Swapping side chains on a minibinder for a bacterial hydrolase

A histidine stood at the end of a largely hydrophobic strand in the target, an alpha/beta hydrolase from Pseudoroseomonas cervicalis. A 63-residue minibinder was modelled against this strand and the surrounding helices. All structures and effects on binding described here came from computation, and none was measured.

Target sequence: MADYVAQARTALMQAGGPVVAIGHSLGALVAQRLLLEPRLRAAALLAPVPPEGLWLSSTRLALTDPALWAEAARMDAPPGSTPPELAPALFGAGMPVPLARDYAARLGGESRTALLEAQLPQPVPYGWLHGRPVLVLGAGEDRLIPEDAVRRCALWHGRHAEFLPGHGHLMMLEPGWPALADRLIAWLQALPG

Starting binder: MKIKIKFNKDLVIIEITDDDGDTVLFISSFASLFEKESKKEIKEKSKIFPLLKKLGDPSFPLS

Computed backbone of the complex, before any changes:
């Protein structure tokens, strides 16, 4: 996690002006850890890993769907397989099966250390401390980041969670992406100057 | 609109700067899904990343 935050901070500091971050999944956790940086104007969090980490969500998944849990726990494994539980779980029902398989064959090579650290609480400032605009946007069919984790993330930042119906965890890769775009653009246009 | 793409081993950072100098950083952990994509493909797939295309539109400034 620290290495990811340091790289994102370097990109933030090299920008010519104020920055809006859009973090997805673990990248949303990285964006959250940067909310005290003066250059970070606002953040949108898409299917976020919450500030408390994923240990609650992972425990529930292990009890309710152990086959999916086992495949999600192996995302550090090299790409080249199509995991039968994880591949359909990353996408909503509207994702064409051939396209989902193509992405799932690329899935893997995640940092084992980052995956393990993401289970634990992270040093994320509360909304009252950072005072920055935050959008928290969950996927209605996300089987990795459950709705309650997204709602706790929103509450941490003093916001209400919003959800895109019909989308899975990889919402930006799905045919329904125009709804994601429209929400993000509306939020950006509503930001205080 | 300028797009810069940086890969950590396991993290993707996409930097988008509009004509006014306003910057968006897209940060994701699924770097393997983007690793085979060139800078040109990322820019063309801004239709798949709707934020990238719409943020570069002069009708929708980041202000």

That histidine was His24. The binder's third strand paired with the target's backbone at Val20, Ile22 and His24. Its first two strands met the target helix bearing Tyr4 and Gln7, its first helix lay against the target's Tyr103 and Arg106, and its third helix reached the target's Trp177 and Ile185. The starting design served as the current lead until a variant scored above it.

Round 1 combined K9R and F60Y, and the modelled interface was essentially unchanged. In a binder loop, arginine only grazed the target's Gly109, as lysine had. Near the binder's tail, tyrosine rested on the target's Ile185 just as phenylalanine did. Neither swap was kept.

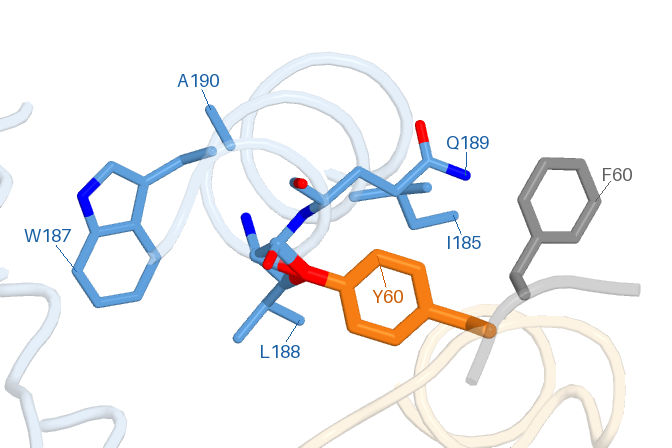
F60Y beside the target's Ile185 and Leu188, with the old side chain in gray, the new one in orange and target residues in blue. Only one of the repeated predictions is pictured each time, with dashes for its possible hydrogen bonds; the text counts only contacts that most of the models share.

Round 2 introduced I13Y, L25R and K47W, and scored far below the current lead. The variant could not be placed reliably, so its contacts were unknown. The binder's Ile13 had touched the target's Gln7 and Ala8, Leu25 its Ala11, Leu12 and Val19, and Lys47 its Trp177. A charge in the nonpolar site of Leu25 was a plausible cause, but the swaps were not tested separately.

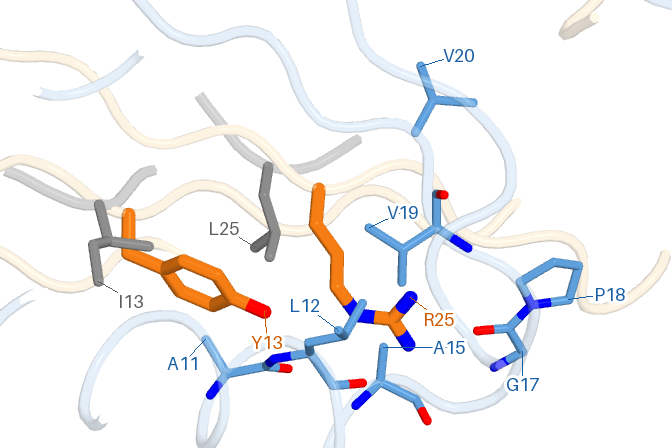
L25R and I13Y, with the variant laid onto the earlier pose, near the target's Ala11, Leu12 and Val19.

In round 3, N8F was computed to be favorable. Asparagine, on the binder's first strand, had touched the target's Tyr4 and hydrogen-bonded to Gln7. Phenylalanine gave up that bond but spread across Asp3, Tyr4 and Gln7, while the binder's neighboring Lys9 gained a salt bridge to Asp3 and contact with Tyr4. Broader coverage of this helix apparently outweighed the lost bond. The variant became the current lead.

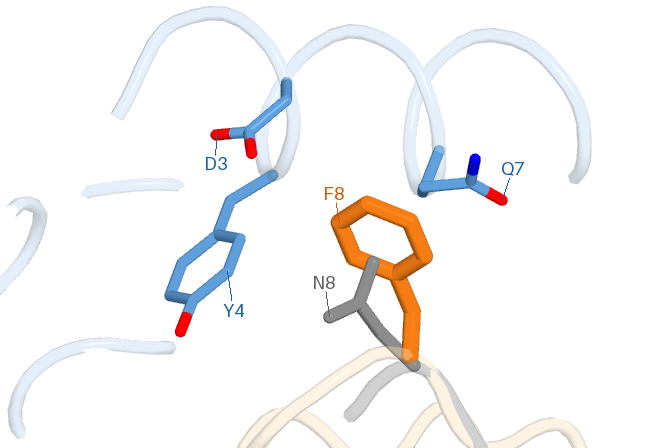
N8F beside the target's Asp3, Tyr4 and Gln7.

Round 4 tried K54R, which scored about level with the current lead. Lysine, on the binder's third helix, had formed a salt bridge with the target's Asp182 and leaned on Ile185. Arginine lost the bridge and only brushed Ile185 and Leu188, at no evident cost. Lysine stayed.

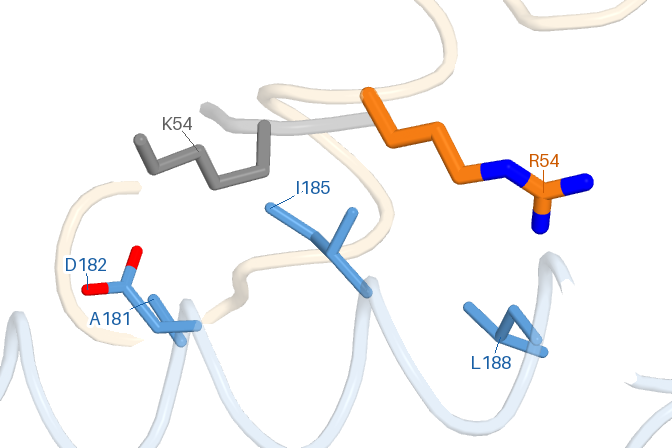
K54R near the target's Asp182, Ile185 and Leu188.

With F8Q, K9I and L25F in round 5, the modelled interface deteriorated sharply. On the target, glutamine reached only Gln7, and isoleucine lost the hold that lysine had on Asp3 and Tyr4. The binder's Phe25 kept the contacts of leucine, although its Ile13 and Thr23 slipped from the target's Gln7 and Ala15. Both the uncovered helix and the bulkier ring may have contributed.

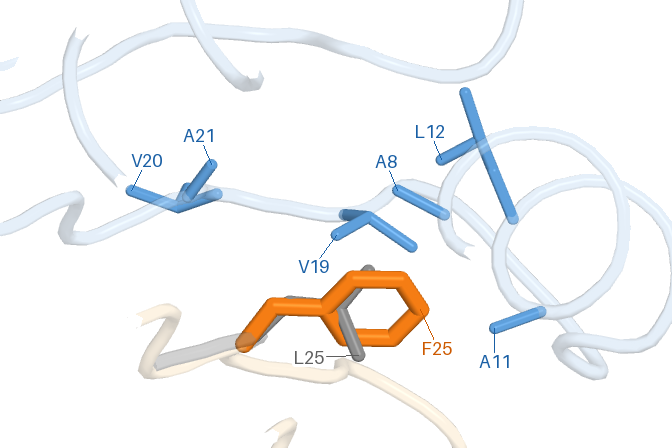
L25F among the target's Ala11, Leu12 and Val19.

Round 6 brought K47P, P50K and P58A, and scored above the current lead. On the binder's third helix, the new Pro47 still touched the target's Leu173 and Trp177, and Lys50 still touched Trp177. In the following loop, Ala58 reached the target's Ile185, where proline had made no lasting contact. The binder's Leu51 shifted from the target's Leu184 to Trp177 and Leu180, and its Glu37 gained a hydrogen bond to the target's Tyr103. Relocating a proline may have reseated the helix, though no swap could be credited alone. All three were carried forward.

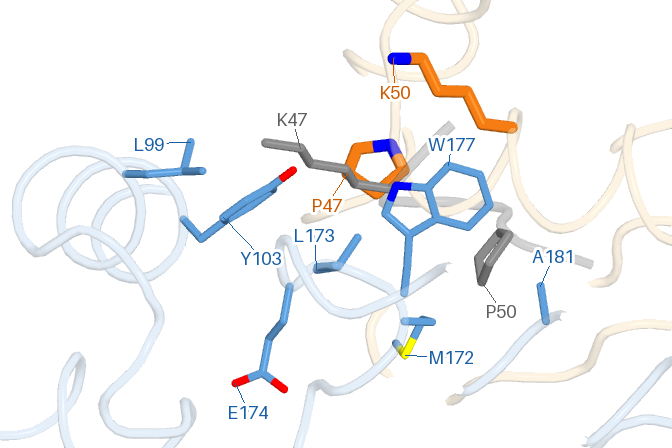
K47P and P50K near the target's Leu173 and Trp177.

Round 7 returned to K54R, and the modelled interface held steady. This time arginine preserved the contacts with the target's Asp182 and Ile185 and added Trp177. Either long, positive side chain seemed acceptable, and lysine remained.

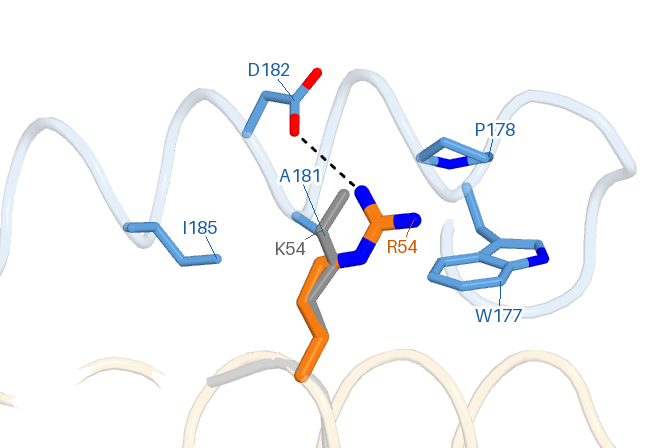
K54R beside the target's Trp177, Asp182 and Ile185.

S29D, in round 8, was computed to be neutral. In the loop after the binder's third strand, aspartate kept serine's contact with the target's Leu26 and added a hydrogen bond to its backbone. The binder's Ser32 meanwhile lost a bond to the target's Gly108. The swap was not adopted.

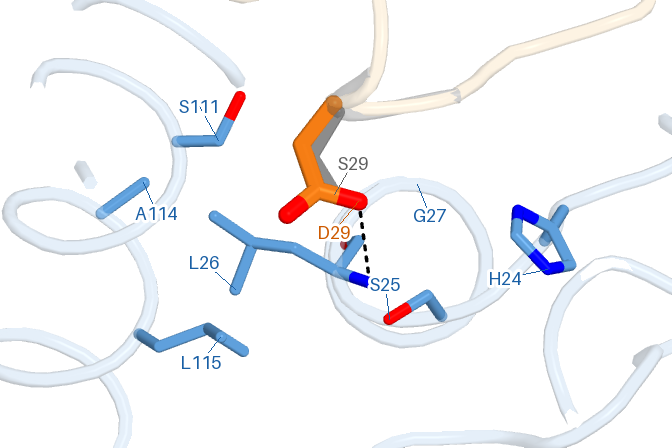
S29D near the target's Ser25, Leu26 and Gly27.

Round 9 grouped D22A, S29D and F60K, and scored much like the current lead. The binder's Ala22 skimmed the target's Pro18, where aspartate had made no stable contact, and Asp29 again bonded to the target's Leu26. Lys60 lost phenylalanine's contact with the target's Leu188. Gains and losses elsewhere may have balanced, and the current lead stood.

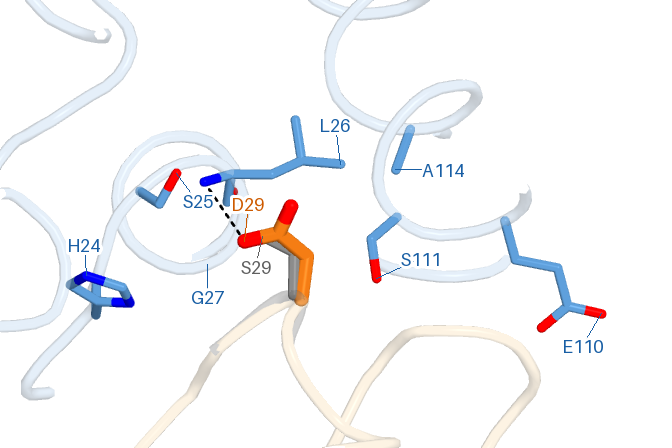
S29D beside the target's His24, Ser25 and Leu26.

Round 10 paired V24L with S32E, and the modelled interface improved. On the binder's third strand, valine had touched the target's Ile22, whereas the longer leucine reached Val20 and Leu188, spanning a strand and a helix. On the binder's first helix, glutamate gave up serine's hydrogen bonds to the backbone of the target's Arg106 and Gly108 and made only glancing contacts. The leucine offered the readier explanation, but it was never tested alone. Both swaps entered the current lead.

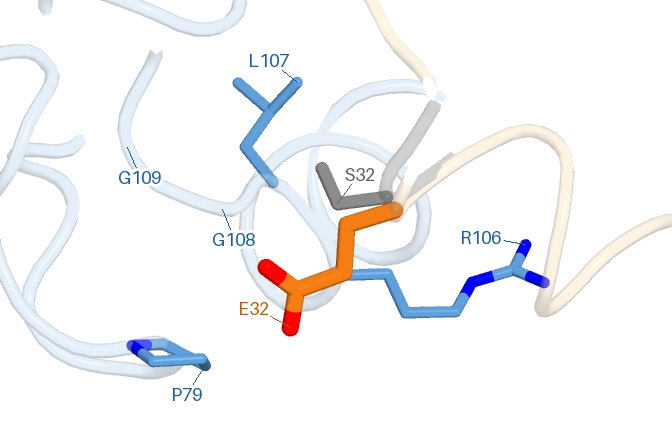
S32E near the target's Pro79, Arg106, Gly108 and Gly109.

In round 11, L25F with P47E was computed to be unfavorable. The binder's Phe25 added the target's Leu12 and Ala21 to leucine's contacts, but its Ile13 lost the target's Gln7, as in round 5, and its Ile27 lost the target's Val30. The ring may have pushed neighboring side chains away. Glu47 hydrogen-bonded to the target's Trp177 but gave up proline's contact with Leu173, so it could also have been responsible.

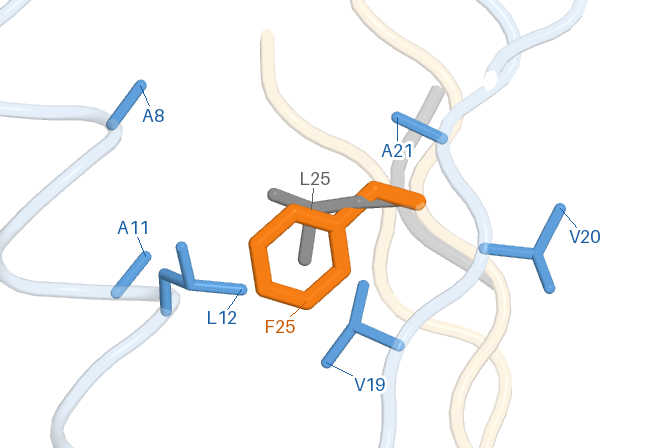
L25F among the target's Ala11, Leu12, Val19 and Ala21.

Round 12 made the single swap F26Y, which scored below the current lead. Phenylalanine, on the binder's third strand, had lain against the target's Ile22 and His24. Tyrosine kept only Ile22, and the binder's Ser28 also stopped packing against His24. The added hydroxyl probably prevented the ring from settling in the same place.

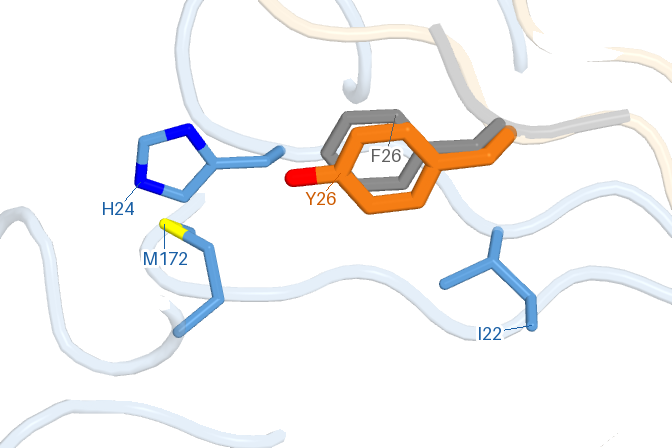
F26Y beside the target's Ile22, His24 and Met172.

When round 13 revisited S29D, the modelled interface neither improved nor deteriorated. Aspartate now hydrogen-bonded to the target's Ser25 and Leu26 and formed a salt bridge with Arg112. These gains may only have repaid the cost of stripping water from a charged group. Serine was retained.

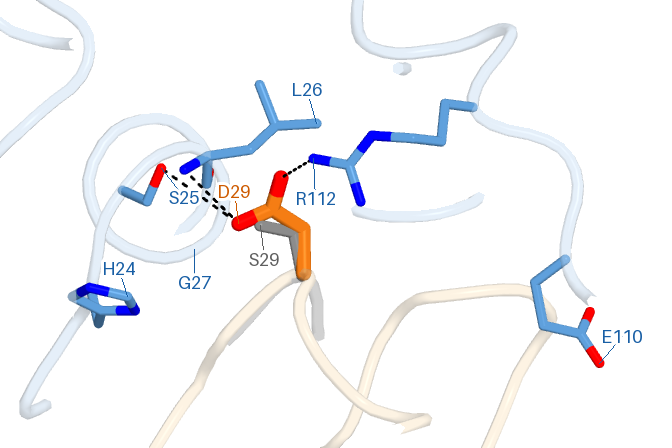
S29D near the target's Ser25, Leu26 and Arg112.

Round 14 combined K9G, K54R and P61K, and was computed to be unfavorable. The binder's Gly9 lost the salt bridge to the target's Asp3 and the contact with Tyr4, while Lys61 lost proline's contact with the target's Gln189. The binder's Leu24 also left the target's Leu188. Arg54 behaved as in round 7, and since it had been neutral alone, the other two swaps were the likelier causes.

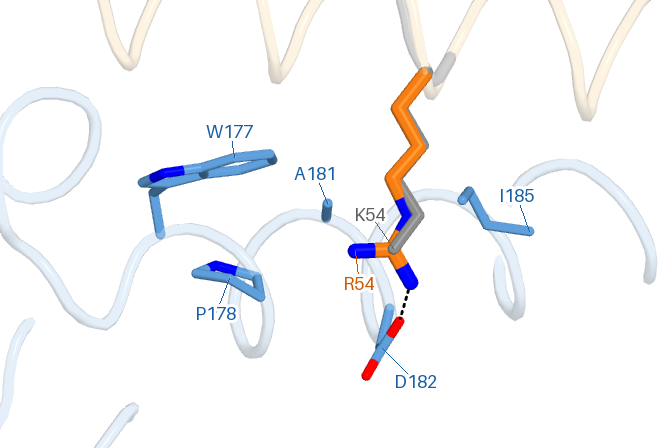
K54R near the target's Trp177, Ala181, Asp182 and Ile185.

S29D, I48L and L51F together scored on a par with the current lead in round 15. The binder's Asp29 again bonded to the target's Ser25 and Leu26. On the binder's third helix, Phe51 added the target's Met172 and Leu184 to leucine's contacts, but Leu48 lost isoleucine's backbone bond to Met172 and only grazed that residue and Leu173. The effects may have cancelled, and none of the swaps was kept.

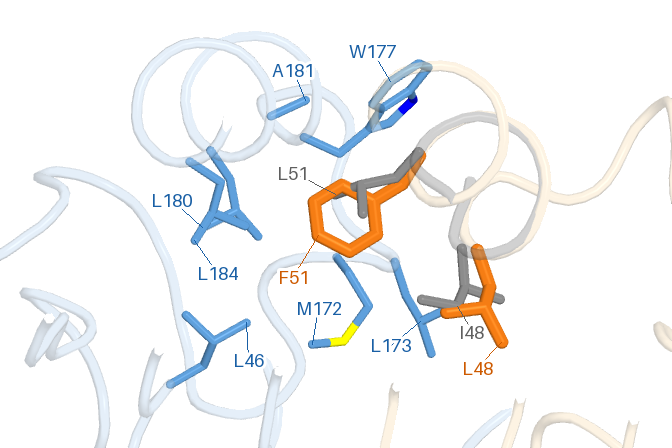
L51F and I48L among the target's Met172, Leu173, Trp177, Leu180 and Leu184.

With F26L in round 16, the modelled interface deteriorated. Like tyrosine, leucine kept the target's Ile22 but lost His24. Hydrophobicity alone was apparently insufficient, and the binder seemed to need a flat, nonpolar ring here to meet the histidine.

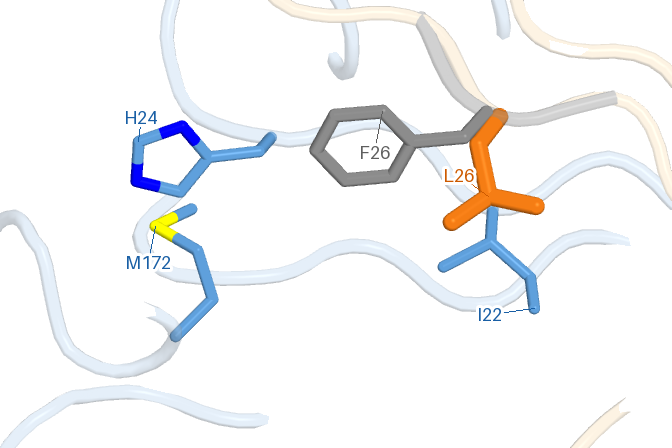
F26L beside the target's Ile22, His24 and Met172.

Round 17 paired I27H with I48M and scored far below the current lead. The binder's His27 preserved the strand pairing and still touched the target's Gly27, but exchanged Val30 for Ala8. Met48 kept the backbone bond to the target's Met172 and lost Leu173. Placing a polar ring in a nonpolar site was a likely penalty, although the methionine may have shared in it.

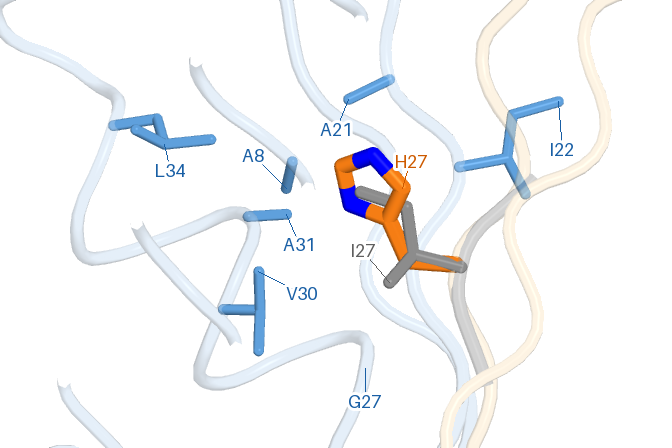
I27H among the target's Ala8, Ile22, Gly27 and Val30.

The best design was therefore that of round 10, carrying N8F, V24L, S32E, K47P, P50K and P58A. It scored far above the start, and its interface was predicted with confidence.

Final binder: MKIKIKFFKDLVIIEITDDDGDTLLFISSFAELFEKESKKEIKEKSPIFKLLKKLGDASFPLS

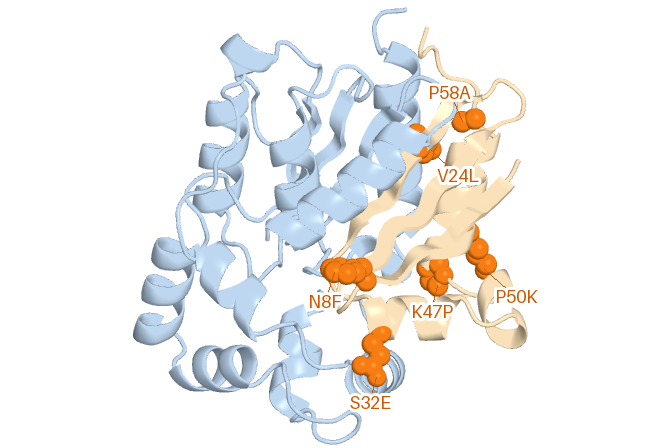
The whole final complex, with the target in pale blue, the binder in pale orange and side chains that differ from the start as orange spheres.

For this target, the predictions favored a binder strand paired along the target's Val20 to His24, with phenylalanine at binder position 26 against the histidine and aliphatic side chains around it: leucine at 24 and 25 and isoleucine at 27. They also favored phenylalanine at binder position 8 and lysine at 9 to cover the target's Asp3, Tyr4 and Gln7. The target's patch from Met172 to Ile185 suited a helix and loop presenting Pro47, Ile48, Leu51 and Ala58, with either lysine or arginine at 54. Extra polar bonds from binder position 29 brought no predicted gain.

The clearest swaps to avoid were tyrosine and leucine at binder position 26. On the weaker evidence of combined swaps, the predictions also disfavored a ring or charge at 25, histidine at 27, and any change that uncovered the target's Asp3 and Tyr4.